Student: The target is a Streptomyces acyl carrier protein, with this sequence: MASDREELLTQLTEFVQERLLSEPDPQGLAPDTPLLEWGILTSMNTAQLLTYIRDELGTNIPPTELTGTNFQNLDSITDLVLTLR

The starting binder is an antibody Fv, numbered sequentially along each chain: VH: DVQLQESGPSLVKPSQTLSLTCSVTGDSITSDVWSWIRKFPGNRLEYMGYVRPGGNTVYNPSLKSRISITRDTSKNQYYLDLNSVTTEDTATYYCANLVSDYWGQGTLVTVSA VL: DIVLTQSPATLSVTPGNSVSLSCRASQSIIDLLHWYQQKSHESPRLLIKYASELLSGIPSRFSGSGSGTDFTLSINSVETEDFGMYFCQQTDSVIRTFGGGTKLEIK

Co-folded model of the target and the binder:
Amino acid sequence: MASDREELLTQLTEFVQERLLSEPDPQGLAPDTPLLEWGILTSMNTAQLLTYIRDELGTNIPPTELTGTNFQNLDSITDLVLTLR
Amino acid sequence: DVQLQESGPSLVKPSQTLSLTCSVTGDSITSDVWSWIRKFPGNRLEYMGYVRPGGNTVYNPSLKSRISITRDTSKNQYYLDLNSVTTEDTATYYCANLVSDYWGQGTLVTVSA
Amino acid sequence: DIVLTQSPATLSVTPGNSVSLSCRASQSIIDLLHWYQQKSHESPRLLIKYASELLSGIPSRFSGSGSGTDFTLSINSVETEDFGMYFCQQTDSVIRTFGGGTKLEIK
Repeated sequence: MASDREELLTQLTEFVQERLLSEPDPQGLAPDTPLLEWGILTSMNTAQLLTYIRDELGTNIPPTELTGTNFQNLDSITDLVLTLR
Repeated sequence: DVQLQESGPSLVKPSQTLSLTCSVTGDSITSDVWSWIRKFPGNRLEYMGYVRPGGNTVYNPSLKSRISITRDTSKNQYYLDLNSVTTEDTATYYCANLVSDYWGQGTLVTVSA
Repeated sequence: DIVLTQSPATLSVTPGNSVSLSCRASQSIIDLLHWYQQKSHESPRLLIKYASELLSGIPSRFSGSGSGTDFTLSINSVETEDFGMYFCQQTDSVIRTFGGGTKLEIK
């Protein structure tokens, strides 16, 4: 059901909000918030995200999938993880 | 449609503060990232900094001690203050939303005695 | 700091010929490189994002390639409207940086 995607999106959203943002965004993160363009995801903290996805969510993202298109927002990351499961 | 317009003085004396305003229409400045960029006389572009929707700012380290980007959400404007200018700060200054590729027309600011 | 080095600084071309512009990053930036055009007396305009994604409304004679550290903007059959400055820009770090630019000029 859509609940698996919704749960994954929620987990990824909470990780980015709580672990990667240096200061909370009062508006919060929407699924389509441009993470790369807003400077929320960088090469430095993307490694932390990949580790979280591997260790806590059980998915290894191959290097060929590390692209701006796949990591531009939470929706894209969620869909990528679902595809790789 | 989204429009950005820079305004401010075209001539600033050395050691003064350069202050510019970007007026935004057609979109809210609290819904996206808004930047300042400048182009030097030799056609080199420098990304100066930006403000995020929540108000947090990110500055180019080369300017960090001199730059301030602020905003007034009720006027839908954001601002650049660059302190202690020298003639090396002579440039065309642009406000921009690089996410959606909206740019102001640019304003030439000359720093001279 | 991620430094973007563009070459050549100036590229002279006769309309109708094809050209390639180079941008080299000081460290891998994956595909997080974007190309802008700025014509005389105009504001910059985004042509390509993520190394190869052509923006809507940009003529198909423009294309981009590369990943990691070496990136290329190609223009097939240059038209007179294409002359101007071309800049690469990276978004792999919180501070975006621009390359020094390539001037594309007639002849």

Where does it sit?

Tutor: The site spans target helix residues L36, E37, W38, S43, G68 and T69, plus neighboring loops. The heavy chain gathers around W38, while the light chain covers L36, S43 and L66 through T69. Both reach E37. All structures and outcomes here are computed, not measured.

Student: Would heavy-chain R52A+P53S bind better or worse than the starting design?

Tutor: Far worse, by prediction. In CDR-H2, R52 hydrogen-bonds to the backbone of target W38 and G39, and P53 rests against W38. Alanine cannot make those bonds, and serine lacks proline's rigid ring. The mutant has no reliable pose, and neither change can be blamed alone.

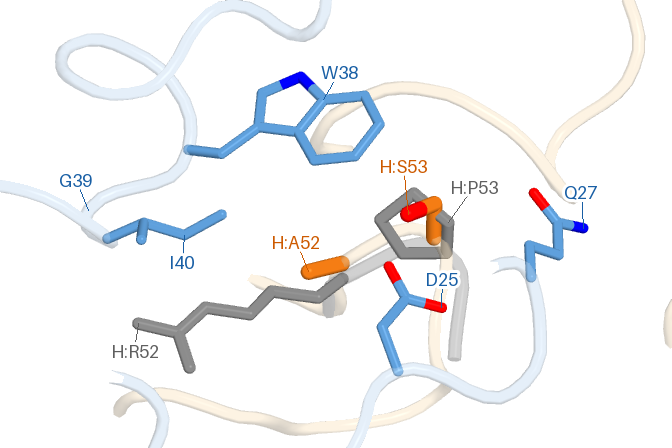
Heavy-chain R52A+P53S laid onto the earlier pose near target W38 and G39, with old side chains gray, new ones orange and target residues blue. The close-ups each come from a single predicted structure, whose polar contacts are dashed; the text counts only contacts that most of the models share.

Student: Does light-chain I30T+D92S improve or worsen binding?

Tutor: Neither; it looks neutral in the model. In CDR-L1, the smaller threonine only grazes target L66, where isoleucine sat snugly. In CDR-L3, serine keeps the backbone-to-backbone bond with target S43 but loses aspartate's other contacts there.

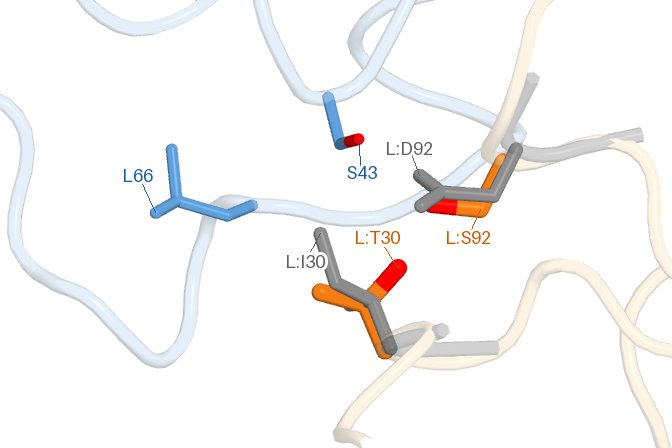
Light-chain I30T+D92S beside target L66 and S43.

Student: How is binding affected by light-chain D92S alone?

Tutor: Hardly at all, in the prediction. The backbone bond to target S43 again survives, suggesting that the acidic side chain is dispensable. We keep the starting sequence as the working design.

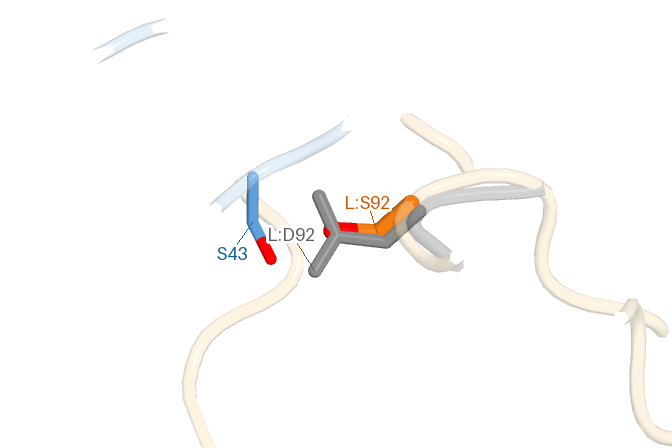
Light-chain D92S beside target S43.

Student: Tell me whether heavy-chain V33P+R52M affects binding.

Tutor: It seems to: predicted binding weakens. Proline in CDR-H1 touches target W38, as valine did. Methionine also meets W38 but cannot replace arginine's bonds to the target backbone, and light-chain Y50 loses its bond to E37. Either change could be responsible.

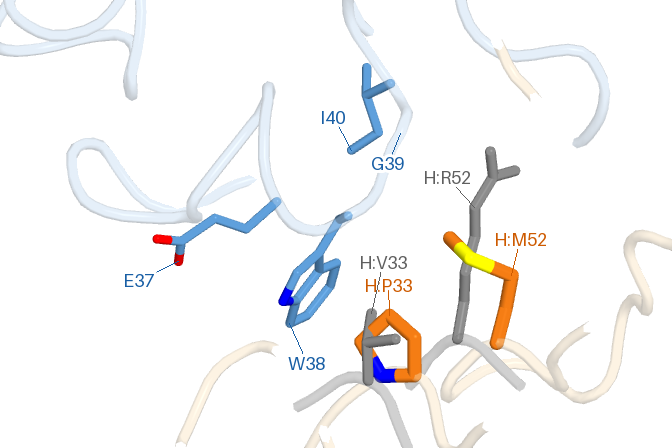
Heavy-chain V33P+R52M near target W38 and G39.

Student: Is light-chain D31S worth ordering?

Tutor: It is predicted to bind far worse. D31, in CDR-L1, lies against target T67 and hydrogen-bonds to the G68 backbone. With serine, the model finds no dependable pose. Aspartate's longer reach and strong hydrogen-bond acceptors probably anchor this edge.

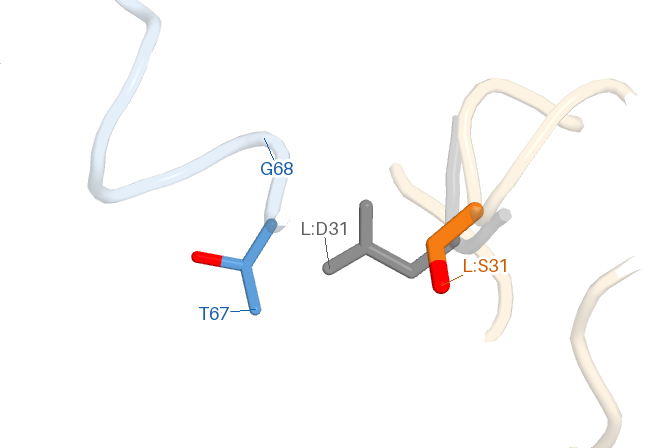
Light-chain D31S near target T67 and G68.

Student: Does light-chain E53A help or hurt?

Tutor: Neither, the model suggests. This CDR-L2 glutamate only brushes target T69, and alanine makes no lasting contact. Light-chain K49 gains a salt bridge to target E37, without evident net benefit.

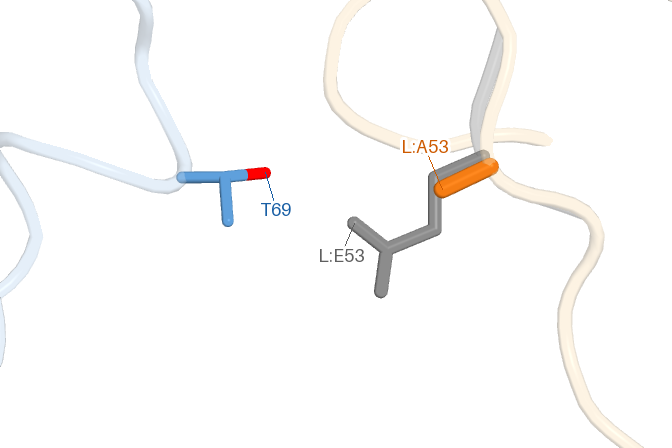
Light-chain E53A near target T69.

Student: What does heavy-chain R52T+G54L do to binding?

Tutor: It lowers it, in the prediction. Threonine gives up arginine's backbone bonds and scarcely reaches target W38. Leucine presses against target D25, which glycine only skimmed. A greasy group beside a carboxylate may be poor compensation, though the two effects aren't separated.

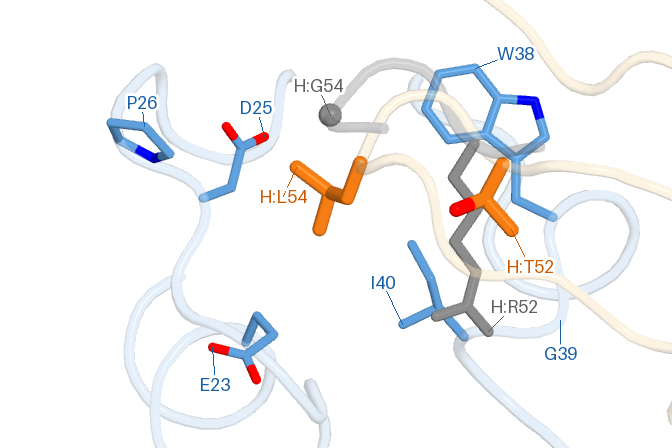
Heavy-chain R52T+G54L near target D25, P26, W38 and G39.

Student: Does heavy-chain G54L + light-chain R96S make a difference?

Tutor: It seems to: modeled binding weakens, and the pose is uncertain. R96, in CDR-L3, lies against target E37 and bonds to the backbone of L36 and E37, which serine is probably too short to reach. But both mutants carrying G54L do worse, so the leucine may contribute.

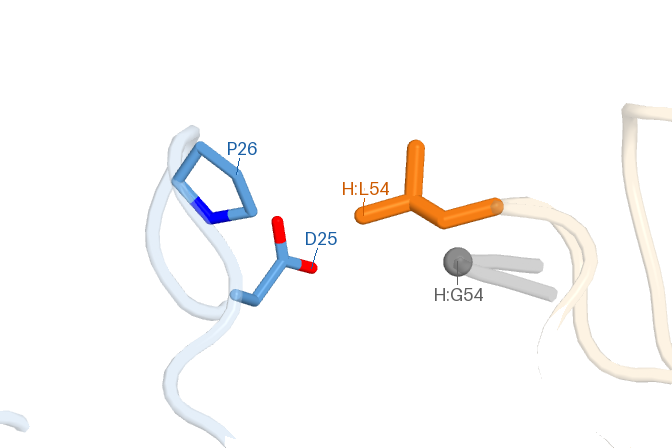
Heavy-chain G54L near target D25 and P26.

Student: Would light-chain Y50W+S93T bind better or worse?

Tutor: Better, by prediction, so it becomes the working design. In CDR-L2, tyrosine touched target L36, G68 and T69 and hydrogen-bonded to E37. Tryptophan lies across L36, E37 and G68, while light-chain K49 forms a salt bridge with E37. Heavy-chain R52 loses its G39 bond. Light-chain position 93 only grazes target T42 either way, so the broader ring is the likelier cause, though it isn't isolated.

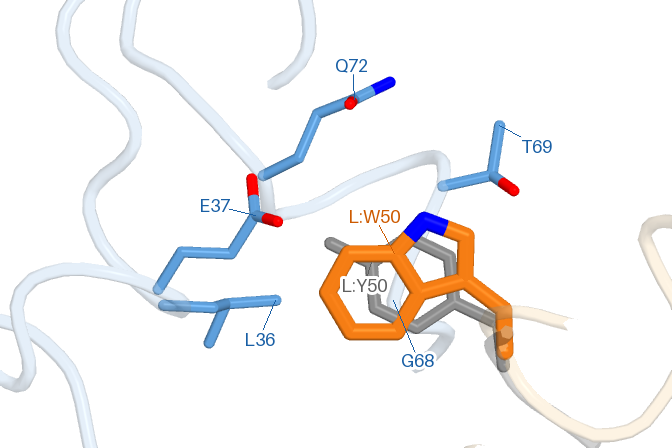
Light-chain Y50W near target L36, E37, G68 and T69.

Student: On that background, does light-chain D92S+V94A improve or worsen things?

Tutor: It improves predicted binding, and both changes carry forward. Serine maintains hydrogen bonding with target S43, while alanine, like valine, just skims G39 and T42. Smaller side chains may let CDR-L3 settle, but the contacts don't clearly explain the gain. D92S alone was neutral earlier, so the pairing or the new background may matter.

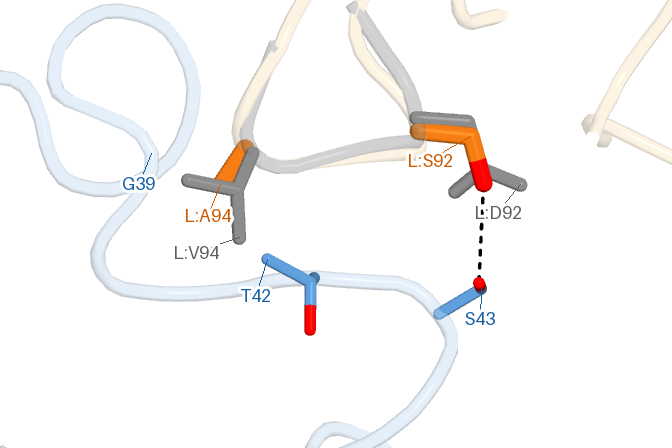
Light-chain D92S+V94A near target G39, T42 and S43.

Student: How is binding affected by heavy-chain V58I?

Tutor: It isn't, really, in the model. Neither residue at this CDR-H2 position holds any contact with the target, so the extra carbon presumably has nothing to meet.

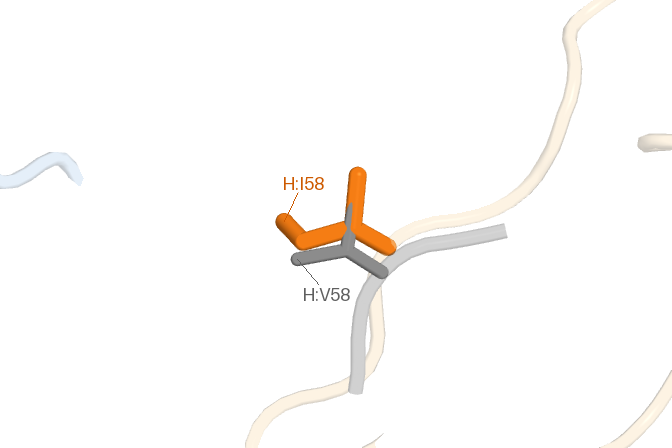
Heavy-chain V58I, with no target residue close enough to draw.

Student: Tell me whether light-chain I30T+R96P matters.

Tutor: It seems to: predicted binding falls sharply. Threonine loosens the contact with target L66, and proline loses arginine's bond to the E37 backbone and may distort CDR-L3. I30T was tolerated in an earlier pair, so I suspect R96P.

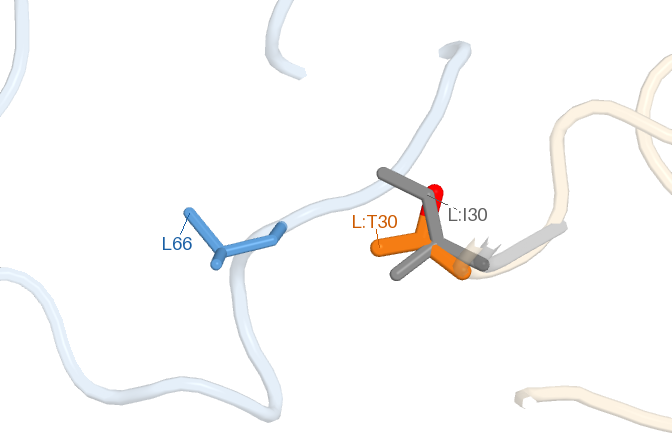
Light-chain I30T beside target L66.

Student: Would light-chain T91L bind better or worse than the working design?

Tutor: Better, the model says, and we keep it. This CDR-L3 threonine hardly reached target L36, whereas leucine nestles against E37. Glutamate has a nonpolar stem, which leucine plausibly covers. The gain comes despite heavy-chain N56 losing a bond to the target P24 backbone.

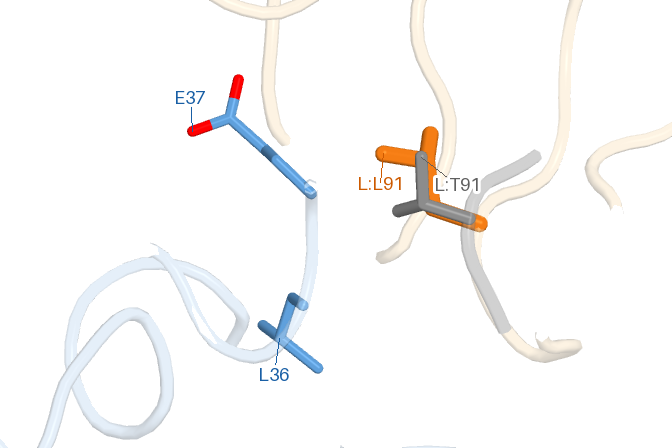
Light-chain T91L near target L36 and E37.

Student: Does light-chain L91M then improve or worsen binding?

Tutor: It worsens it, by prediction, so leucine stays. Methionine still meets target E37, and heavy-chain R52 and light-chain R96 gain bonds to the target backbone. However, light-chain L32 loses target L36, and light-chain S92 loses a bond to S43. Leucine's branched shape may fit better than a long, flexible chain.

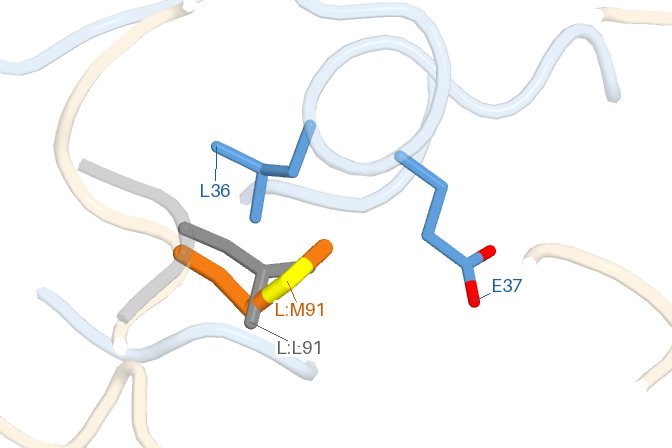
Light-chain L91M near target L36 and E37.

Student: How does heavy-chain R52M + light-chain A94T affect binding?

Tutor: Very little, in the prediction, so neither is kept. Methionine trades arginine's bond to the target W38 backbone for nonpolar contact with W38 and I40. Threonine, like alanine, only brushes G39 and T42. Arginine thus looks replaceable here, perhaps because the new contact compensates.

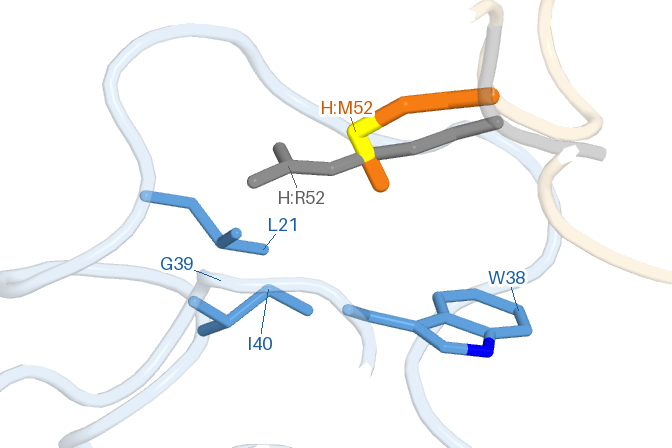
Heavy-chain R52M near target W38, G39 and I40.

Student: Does light-chain L32S affect binding?

Tutor: It seems to: predicted binding weakens. This CDR-L1 leucine rests against target L36, and serine has no stable contact. A small polar group probably leaves that hydrophobic spot uncovered.

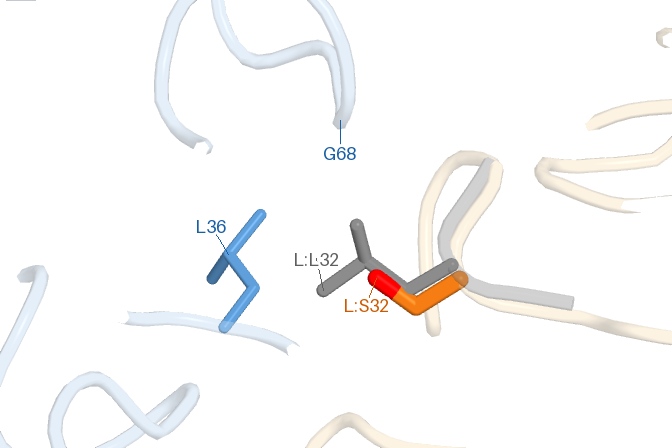
Light-chain L32S near target L36 and G68.

Student: Which design comes out best overall?

Tutor: The one carrying light-chain Y50W+T91L+D92S+S93T+V94A, with the heavy chain unchanged. It is predicted to bind far better than the start, with a confidently modeled interface. Its sequence: VH: DVQLQESGPSLVKPSQTLSLTCSVTGDSITSDVWSWIRKFPGNRLEYMGYVRPGGNTVYNPSLKSRISITRDTSKNQYYLDLNSVTTEDTATYYCANLVSDYWGQGTLVTVSA VL: DIVLTQSPATLSVTPGNSVSLSCRASQSIIDLLHWYQQKSHESPRLLIKWASELLSGIPSRFSGSGSGTDFTLSINSVETEDFGMYFCQQLSTAIRTFGGGTKLEIK

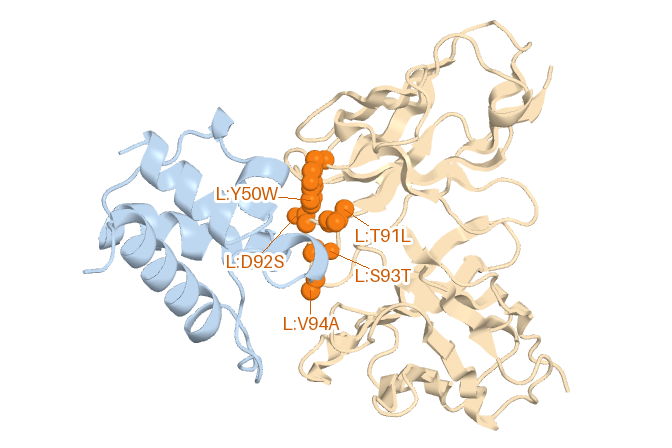
The final complex, with the target pale blue, the binder pale orange and the changed side chains as orange spheres.

Student: So what does this target want from a binder?

Tutor: Around target L36 and E37, the predictions favor nonpolar cover from light-chain L32, L91 and a broad aromatic such as W50. Polar partners complete it: light-chain K49 for E37's charge, R96 for its backbone and D31 for the G68 backbone. Target S43 pairs with the backbone of light-chain position 92, where serine suffices. Target W38 is held by heavy-chain D32, V33, Y50, R52 and P53, with methionine tolerated at 52 in one pairing.

The predictions argue against serine at light-chain 31 or 32 and methionine at 91. From paired changes only, they also discourage replacing light-chain R96, shortening heavy-chain R52 or putting leucine at heavy-chain 54.